A tyrosine juts from a helix of this Actinomycetota endonuclease, next to a β-strand with which another protein can pair. Together, helix and strand form the site for a 70-residue minibinder.

The target sequence: MEATIQAKVMSGIKTYLERRGFEILEEGWAHGSDSVDFIARDDEDESTLVFISCGITGNTGDGFPEDRLDRDSLERLAVAYLAEHTEEADFMIRFDYVNMLVIGESKALLRHHRNALCAF

The starting binder: SPSGYRILSADFVRDDNGKLLLIIEGEVTIKGRKPFPAAIIFEMKKEDEELKKALIPLLIRRIKQIIANA

Predicted complex (target, then binder):
């Protein structure tokens, strides 16, 4: 049940991001014990790599709380990715968070928090 | 301004598996807060423009309920 909902949520987020102009480079990228749901080139600046974490929540309004992101984990992950993709070593790095609030069987509210490690 | 959801666009899109989605781009307003963007993703059985038009006010009402419970 949860795996099926997870797959639907991730598919919806990917579709949303691509429609917004993001170029998805990796899905579910991991290094050691660290992982991120997407790595993408930014929709407005192709010289920015965006590491995107995704979550599912039931909160709304000021109950749209951002999950706390693990800065150390994400920074290790970014270093690892750049080490494997040296052509992008000079790119700017951004960490985004996407929250999917499931509001029914076939519907969800998506909120994209750009630069989420700098917010909250 | 009153709390609510303002629609900017509403389009049919297929995901990688061919599943049809209605993606609505909009803006959430909550009293005392800066407006922020949010999208509604709704699974559809077929590209039905008449159904889309009928669904939009219902989806907006649902979002307003969620905002009111926040």
């Amino acid at each position: 049940m949860e795996a099926t909902i997870q797959a639907k949520v991730m598919s919806g987020i990917k579709t949303y991001l691509e429609r917004r102009g993001f170029e998805i480079l990796e899905e579910g990228w991991a290094h050691g014990s660290d992982s991120v749901d997407f790595i993408a080139r930014d929709d407005e600046d192709e010289s920015t790599l965006v590491f995107i974490s995704c979550g599912i929540t039931g909160n709304t309004g000021d109950g749209f709380p951002e999950d706390r992101l693990d800065r150390d984990s994400l920074e290790r992950l970014a270093v690892a990715y750049l080490a494997e993709h040296t052509e992008e070593a000079d790119f700017m790095i951004r960490f985004d968070y996407v929250n999917m609030l499931v509001i029914g069987e076939s519907k969800a509210l998506l909120r994209h928090h750009r630069n989420a490690l700098c917010a909250f | 301004s009153p709390s609510g959801y303002r629609i900017l666009s509403a389009d049919f899109v297929r995901d990688d598996n061919g599943k049809l989605l209605l993606i609505i781009e909009g803006e959430v307003t909550i009293k005392g807060r800066k407006p922020f963007p949010a999208a509604i993703i709704f699974e559809m059985k077929k590209e039905d423009e008449e159904l889309k038009k009928a669904l939009i006010p219902l989806l907006i009402r649902r979002i307003k309920q969620i905002i009111a419970n926040a």

The binder lays its third strand along target residues S106 to L110. Its first two strands cover the target helix bearing T15, Y16 and R19, while its own helix rests near target I103. All structures and outcomes here come from computation, and only experiments could confirm them. Each candidate is made from the best design so far, the incumbent, and compared with it.

What does I40T do in the binder's third strand?

Prediction: The candidate scores below the incumbent. Binder I40 only grazes target A108 and L109, yet with threonine the complex cannot be placed reliably. Threonine keeps the branched shape but is smaller and more polar, so the position may need hydrophobic bulk.

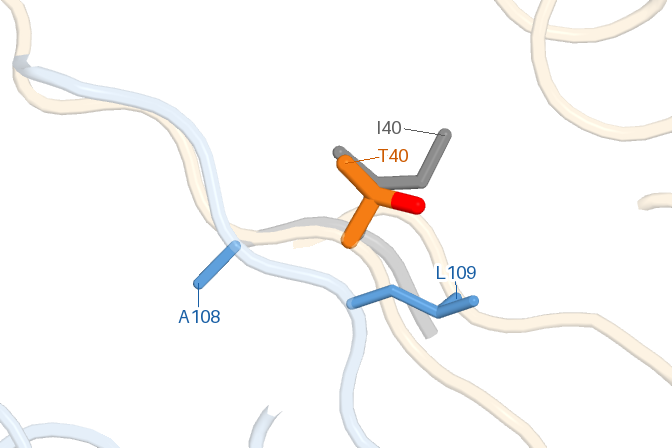
I40T beside target A108 and L109, with the old side chain in gray, the new one in orange and target residues in blue. The close-ups each come from a single predicted structure, whose polar contacts are dashed; some don't hold up in repeat predictions, and the text doesn't count them.

What about I40L together with the loop mutation R33V?

Prediction: The pair scores about level with the incumbent, which stays. Binder position 33 has no lasting target contact either way, and L40 brushes target I103 and A108. Other contacts shift, with binder P37 gaining a backbone hydrogen bond to target H112 and binder A38 leaving target L109. Leucine seems an acceptable hydrophobic substitute, at least in this pairing.

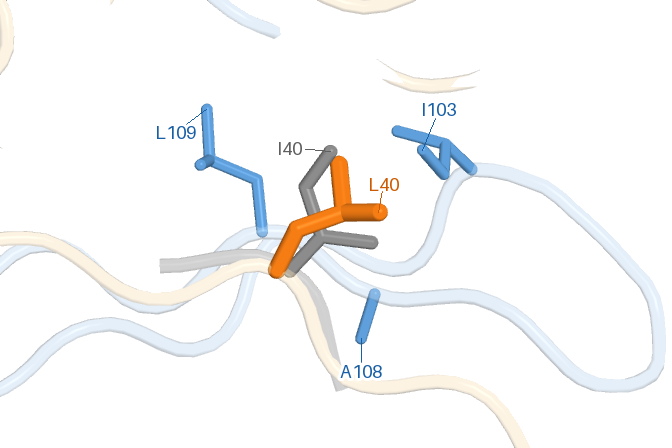
I40L with target I103, A108 and L109.

How does the neighbouring position respond to I41N?

Prediction: This one scores far below the incumbent. Binder I41 nestles against target G12, M100 and L110 while its backbone hydrogen-bonds to target A108. Asparagine yields no dependable pose, probably because its polar amide is costly to bury in so nonpolar a patch.

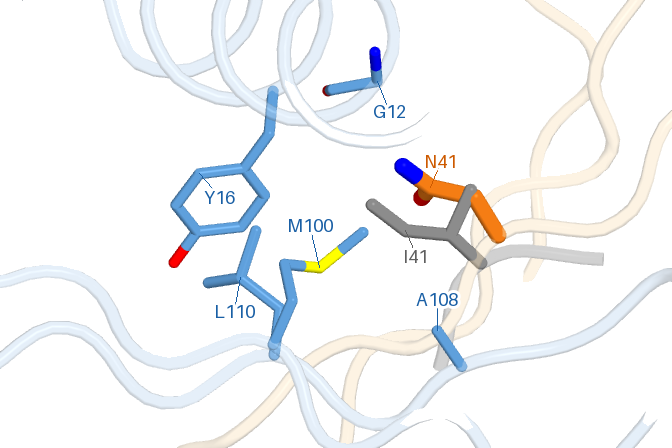
I41N laid onto the earlier pose, among target G12, Y16, M100, A108 and L110.

And I41P, at the same spot?

Prediction: Proline also scores far below the incumbent. Again, the model finds no convincing arrangement. Proline lacks both isoleucine's reach toward target M100 and L110 and the backbone NH used in strand pairing, so it plausibly disrupts packing and pairing together.

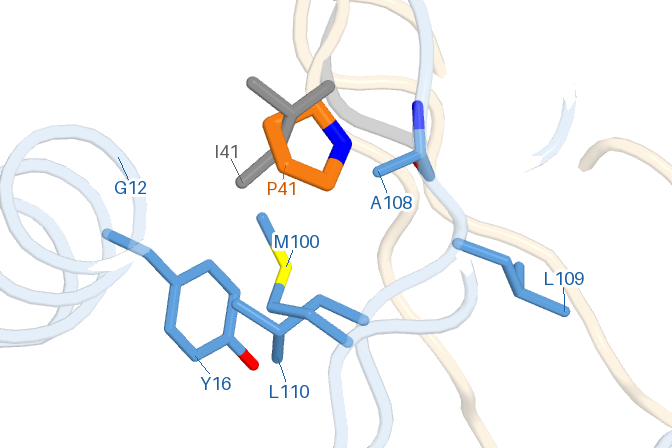
I41P laid onto the earlier pose, with target G12, Y16, M100 and A108 to L110.

What happens with L55Y, in the binder's helix?

Prediction: It scores above the incumbent and takes its place. Neither leucine nor tyrosine holds a steady contact with the target at this stage, so the contacts do not explain the gain. Y55 is carried forward.

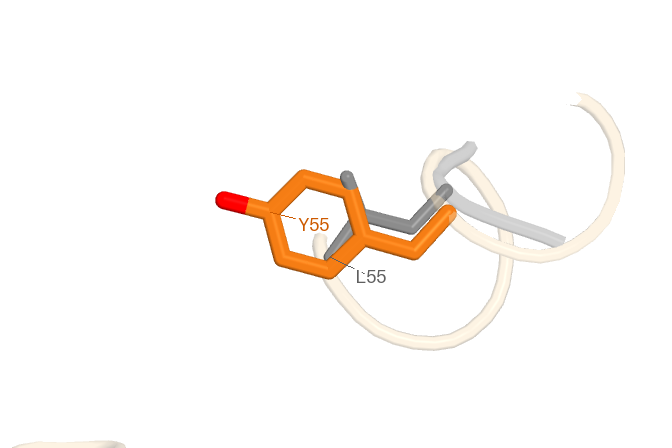
L55Y, with the old binder laid onto the new pose and no target residue close enough to draw.

One turn along that helix, what comes of L58E?

Prediction: The candidate scores below the incumbent. Binder L58 has no persistent target partner, and glutamate only just reaches target K107. Opposite charges can attract, but this glancing encounter may not repay the loss of a leucine that could support the binder's own fold.

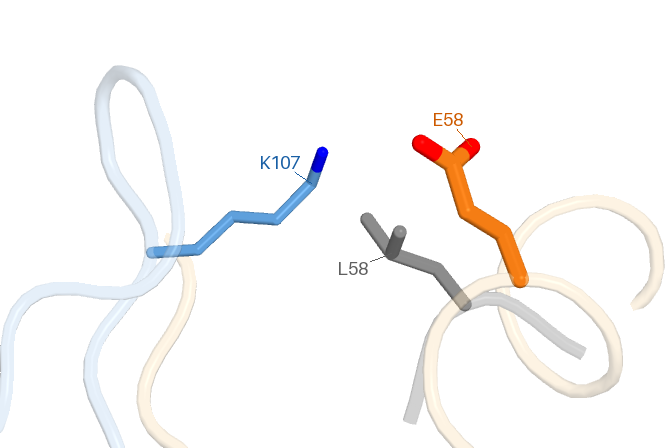
L58E near target K107, with the old binder laid onto the new pose.

Back on the third strand, how does F42A fare?

Prediction: Alanine scores far below the incumbent. Binder F42 lies against target K107, whose long hydrocarbon stem offers a packing surface beneath its charged tip. With alanine the pose becomes uncertain, suggesting that a methyl group is too little to fill this space.

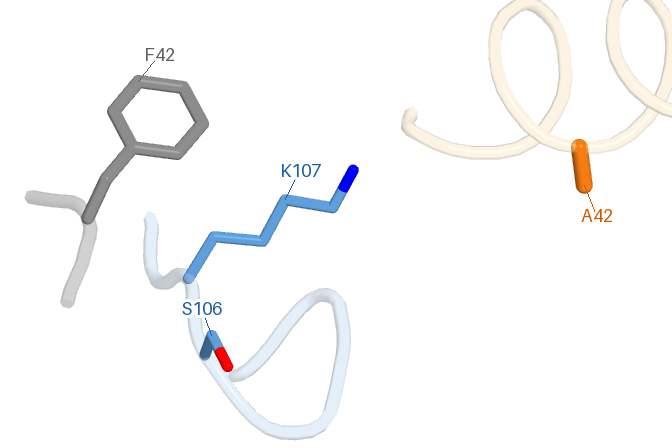
F42A laid onto the earlier pose, beside target S106 and K107.

What if E43F exchanges a charge for an aromatic ring?

Prediction: The result is roughly a tie, and the incumbent is kept. Binder position 43 retains its backbone hydrogen bond to target S106, and the ring adds packing against target K8, V9 and S106 to A108. However, binder I41 loses target L110 and binder R62 loses target I103. The new contacts may simply be offset by those given up.

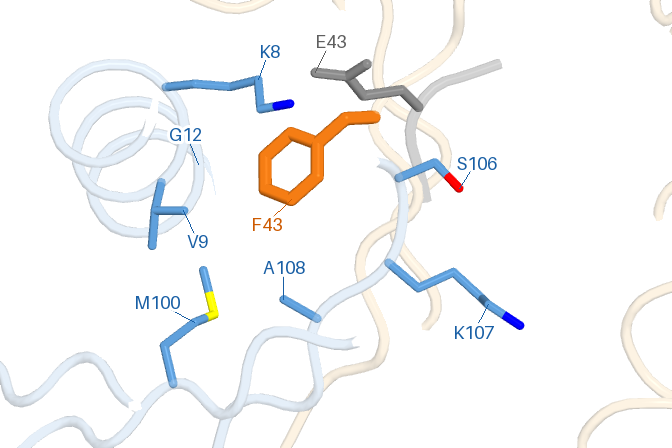
E43F among target K8, V9, G12, M100 and S106 to A108.

How do A39L and F42I work in combination?

Prediction: Together they score below the incumbent. Binder L39 keeps its backbone bond to target L110 and adds packing against target Y16 and L110, while binder I42 still meets target K107. Elsewhere, binder Y55 gains target K107 and binder R62 loses target I103. Leucine might crowd the interface, but the drop cannot be assigned to either mutation alone.

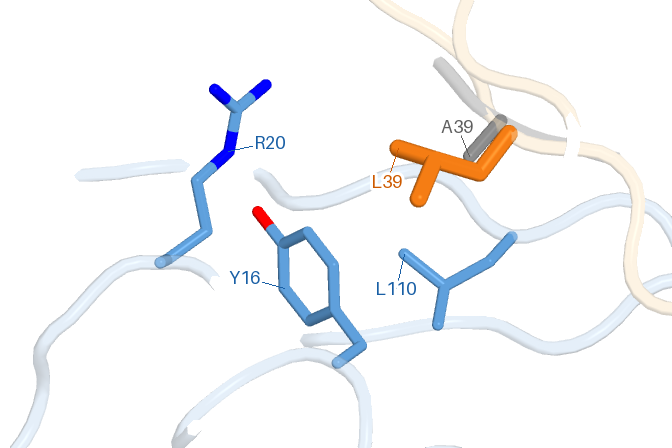
A39L with target Y16, R20 and L110.

Where does F42V land on its own?

Prediction: It scores far above the incumbent, and V42 joins Y55 in the design. Valine preserves the contact with target K107. Binder Y55 now leans on that lysine too, and binder R62 hydrogen-bonds to the backbone of target I103. Valine favors β-strands, and its size may let the binder's helix settle closer while supplying bulk that alanine lacks. The similar isoleucine appears only alongside A39L, so it offers no clean comparison.

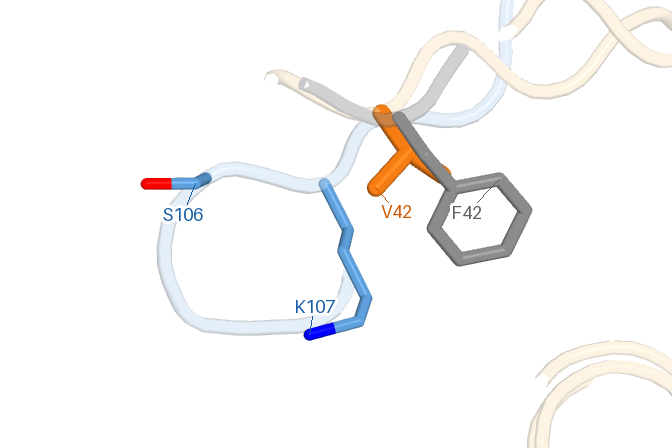
F42V beside target S106 and K107.

What is the effect of I66M, toward the end of the binder's helix?

Prediction: Methionine scores below the incumbent. Binder I66 sits against target T60, F64 and I103, whereas M66 meets target L101. Binder V28, I30 and F36 all lose touch with target F64 as well, which suggests that the change loosens a hydrophobic cluster around that ring.

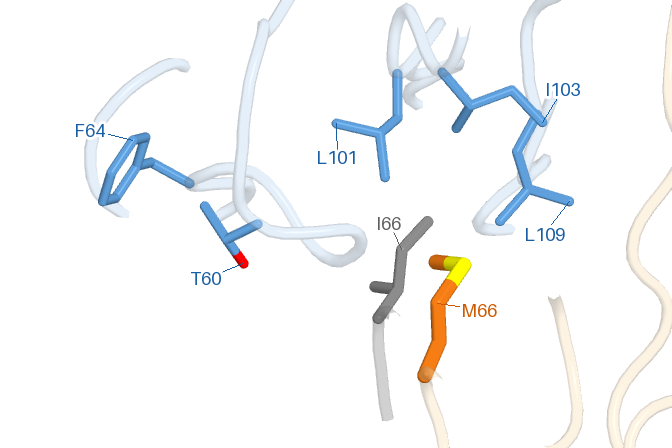
I66M with target T60, F64, L101, I103 and L109.

How does I66Q compare?

Prediction: This candidate scores far below the incumbent. Glutamine reaches target L101 and I103 but gives up target T60 and F64. Binder E25, V28 and I40 also part from target Y16, F64 and L109, respectively. A polar amide in these oily surroundings probably adds a penalty that methionine avoids.

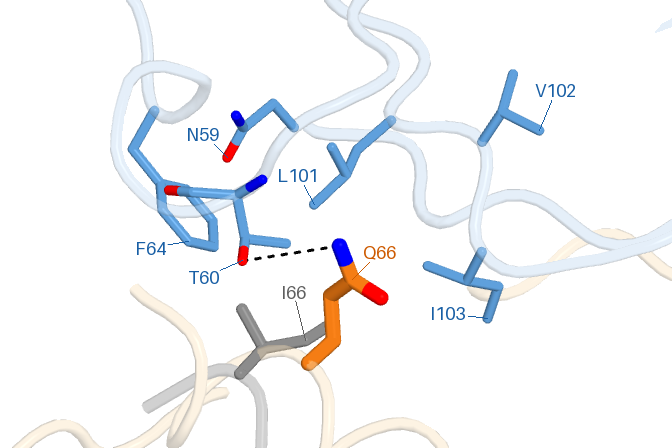
I66Q with target N59, T60, F64 and L101 to I103.

On the binder's first strand, what does R14S change?

Prediction: Serine scores far below the incumbent. Both side chains merely skim target T15, so the local contact does not account for the fall. Farther away, binder I41 gains target Y16, but binder V28 and I30 lose target F64 and binder I40 loses target L109. The arginine may matter indirectly, through the binder's shape.

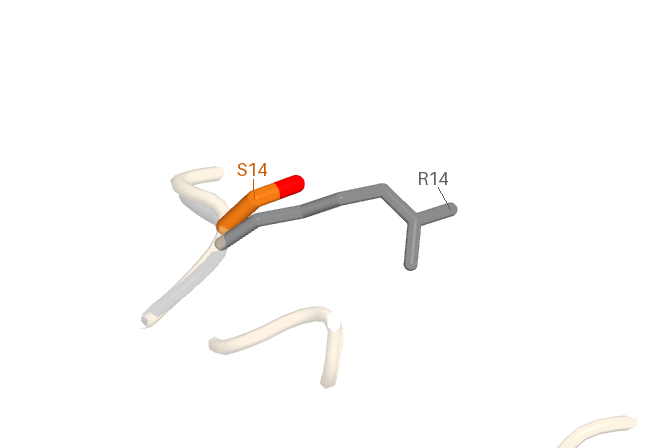
R14S, with no target residue near enough to be drawn.

What follows from reversing a charge on the second strand with K19E?

Prediction: It scores about even with the incumbent and is not kept. Binder K19 sits near the similarly positive target K8, and glutamate removes that pairing without finding a stable partner. Binder E43 gains a hydrogen bond to target S106, while binder E25 slips off target Y16. The repulsion apparently costs little.

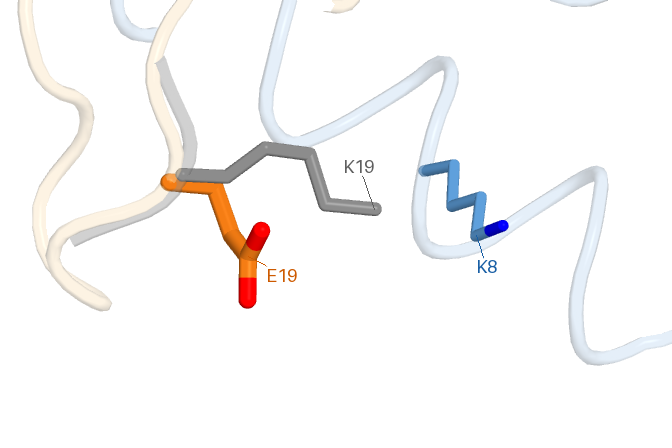
K19E near target K8.

What happens when P37I, in the third strand, accompanies I66M?

Prediction: The pair scores above the incumbent, and both mutations are carried forward. Binder P37 only brushes target R111, whereas I37 rests on target Y16 and forms a backbone hydrogen bond with target H112. Binder M66 lies against target L109 and R111, replacing isoleucine's contacts with target T60, F64 and I103. Binder V28 and I30 release target F64 as binder R33 takes it up, and binder K34 bonds to the target backbone at R114 and N115.

Because I66M alone scores below this same incumbent, P37I makes the difference, plausibly by extending the strand pairing. Whether it would do as well without M66 is untested.

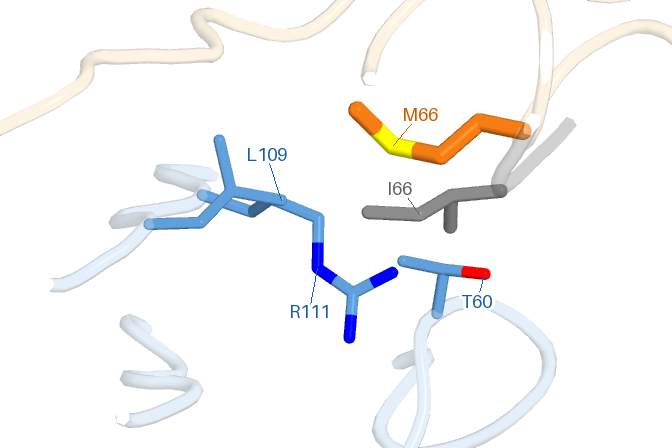
I66M with target T60, L109 and R111, the old binder laid onto the new pose.

How does the first strand take R14Y?

Prediction: Tyrosine scores far below the incumbent. Like arginine, it hardly reaches target T15, and binder Y55 loses its contact with target K107. With both a small and a large replacement faring poorly, arginine's charge or its interactions within the binder may be what counts, though the target contacts cannot settle this.

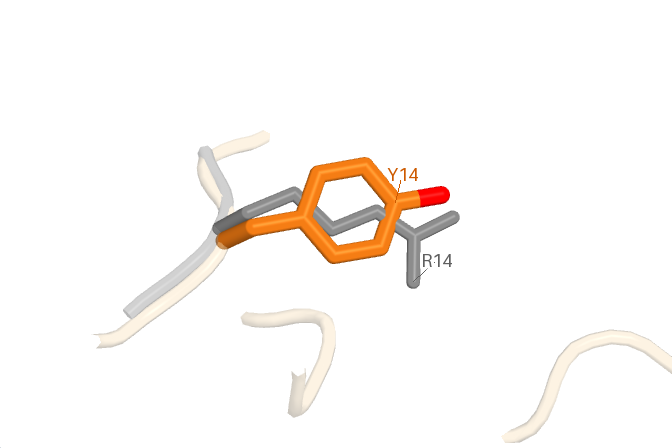
R14Y, with no target residue within drawing range.

What do S9L and I40F do together?

Prediction: They score on a par with the incumbent, which remains. On the binder's first strand, L9 trades serine's hydrogen bond to target R19 for a faint touch. Binder F40 keeps target I103 and adds target L109, and binder I23 picks up target T15. A loss and a gain may cancel, or both mutations may be nearly neutral.

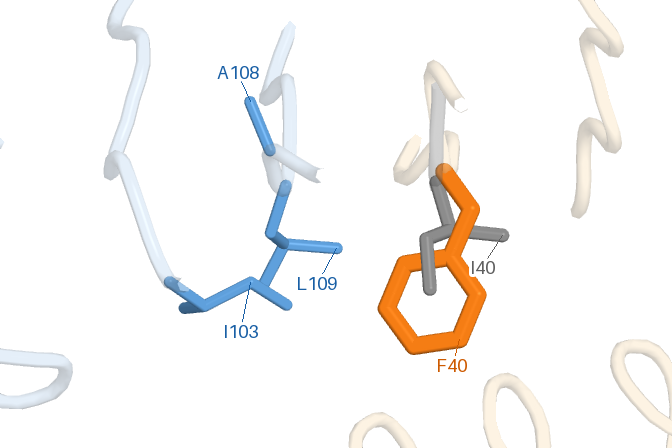
I40F with target I103, A108 and L109.

And what of I30M, on the second strand?

Prediction: The ranking is essentially unchanged, so I30 stays. Neither side chain engages the target consistently in this design, which fits the flat result. Binder K34 loses its hydrogen bond to the backbone of target R114 at no evident cost.

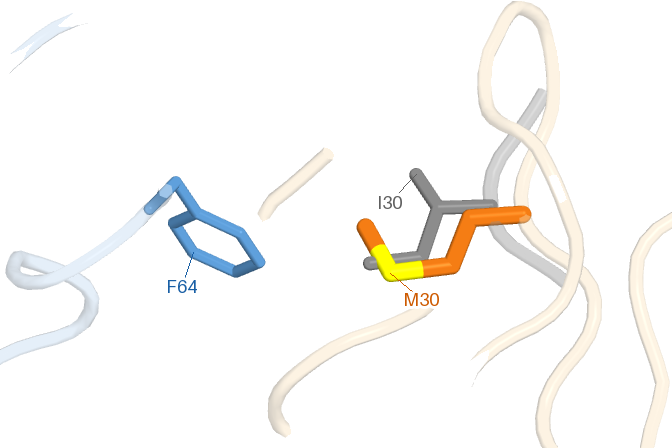
I30M with target F64.

The best design overall carries P37I, F42V, L55Y and I66M. It scores far above the start, and its interface is predicted with confidence.

Its sequence: SPSGYRILSADFVRDDNGKLLLIIEGEVTIKGRKPFIAAIIVEMKKEDEELKKAYIPLLIRRIKQMIANA

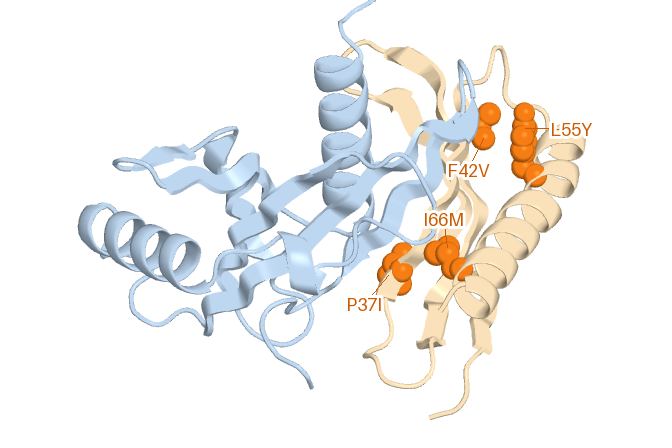
The whole final complex, with the target in pale blue, the binder in pale orange and side chains that differ from the start as orange spheres.

Against this target, the predictions favor a binder strand, here positions 37 to 43, that pairs with the target backbone at S106, A108, L110 and H112. Branched hydrophobic side chains suit it: isoleucine at 37 against target Y16, isoleucine at 41 against target M100 and L110, and a compact valine at 42 against target K107. Binder position 40 appears to accept several sizeable nonpolar residues.

Around that strand, the favored design meets the target helix with complementary charges: binder D11 and E25 at target R19, binder D16 at target K14, and binder E43 at target K8. These are modelled contacts whose individual worth is mostly untested. In the binder's helix, the predictions prefer tyrosine at 55, leucine at 58 and a nonpolar residue at 66, with methionine coming out ahead only alongside I37.

The predictions argue against polar replacements at binder positions 40, 41, 58 and 66, proline at 41 and alanine at 42. They also favor leaving binder R14 in place, however little of the target it touches.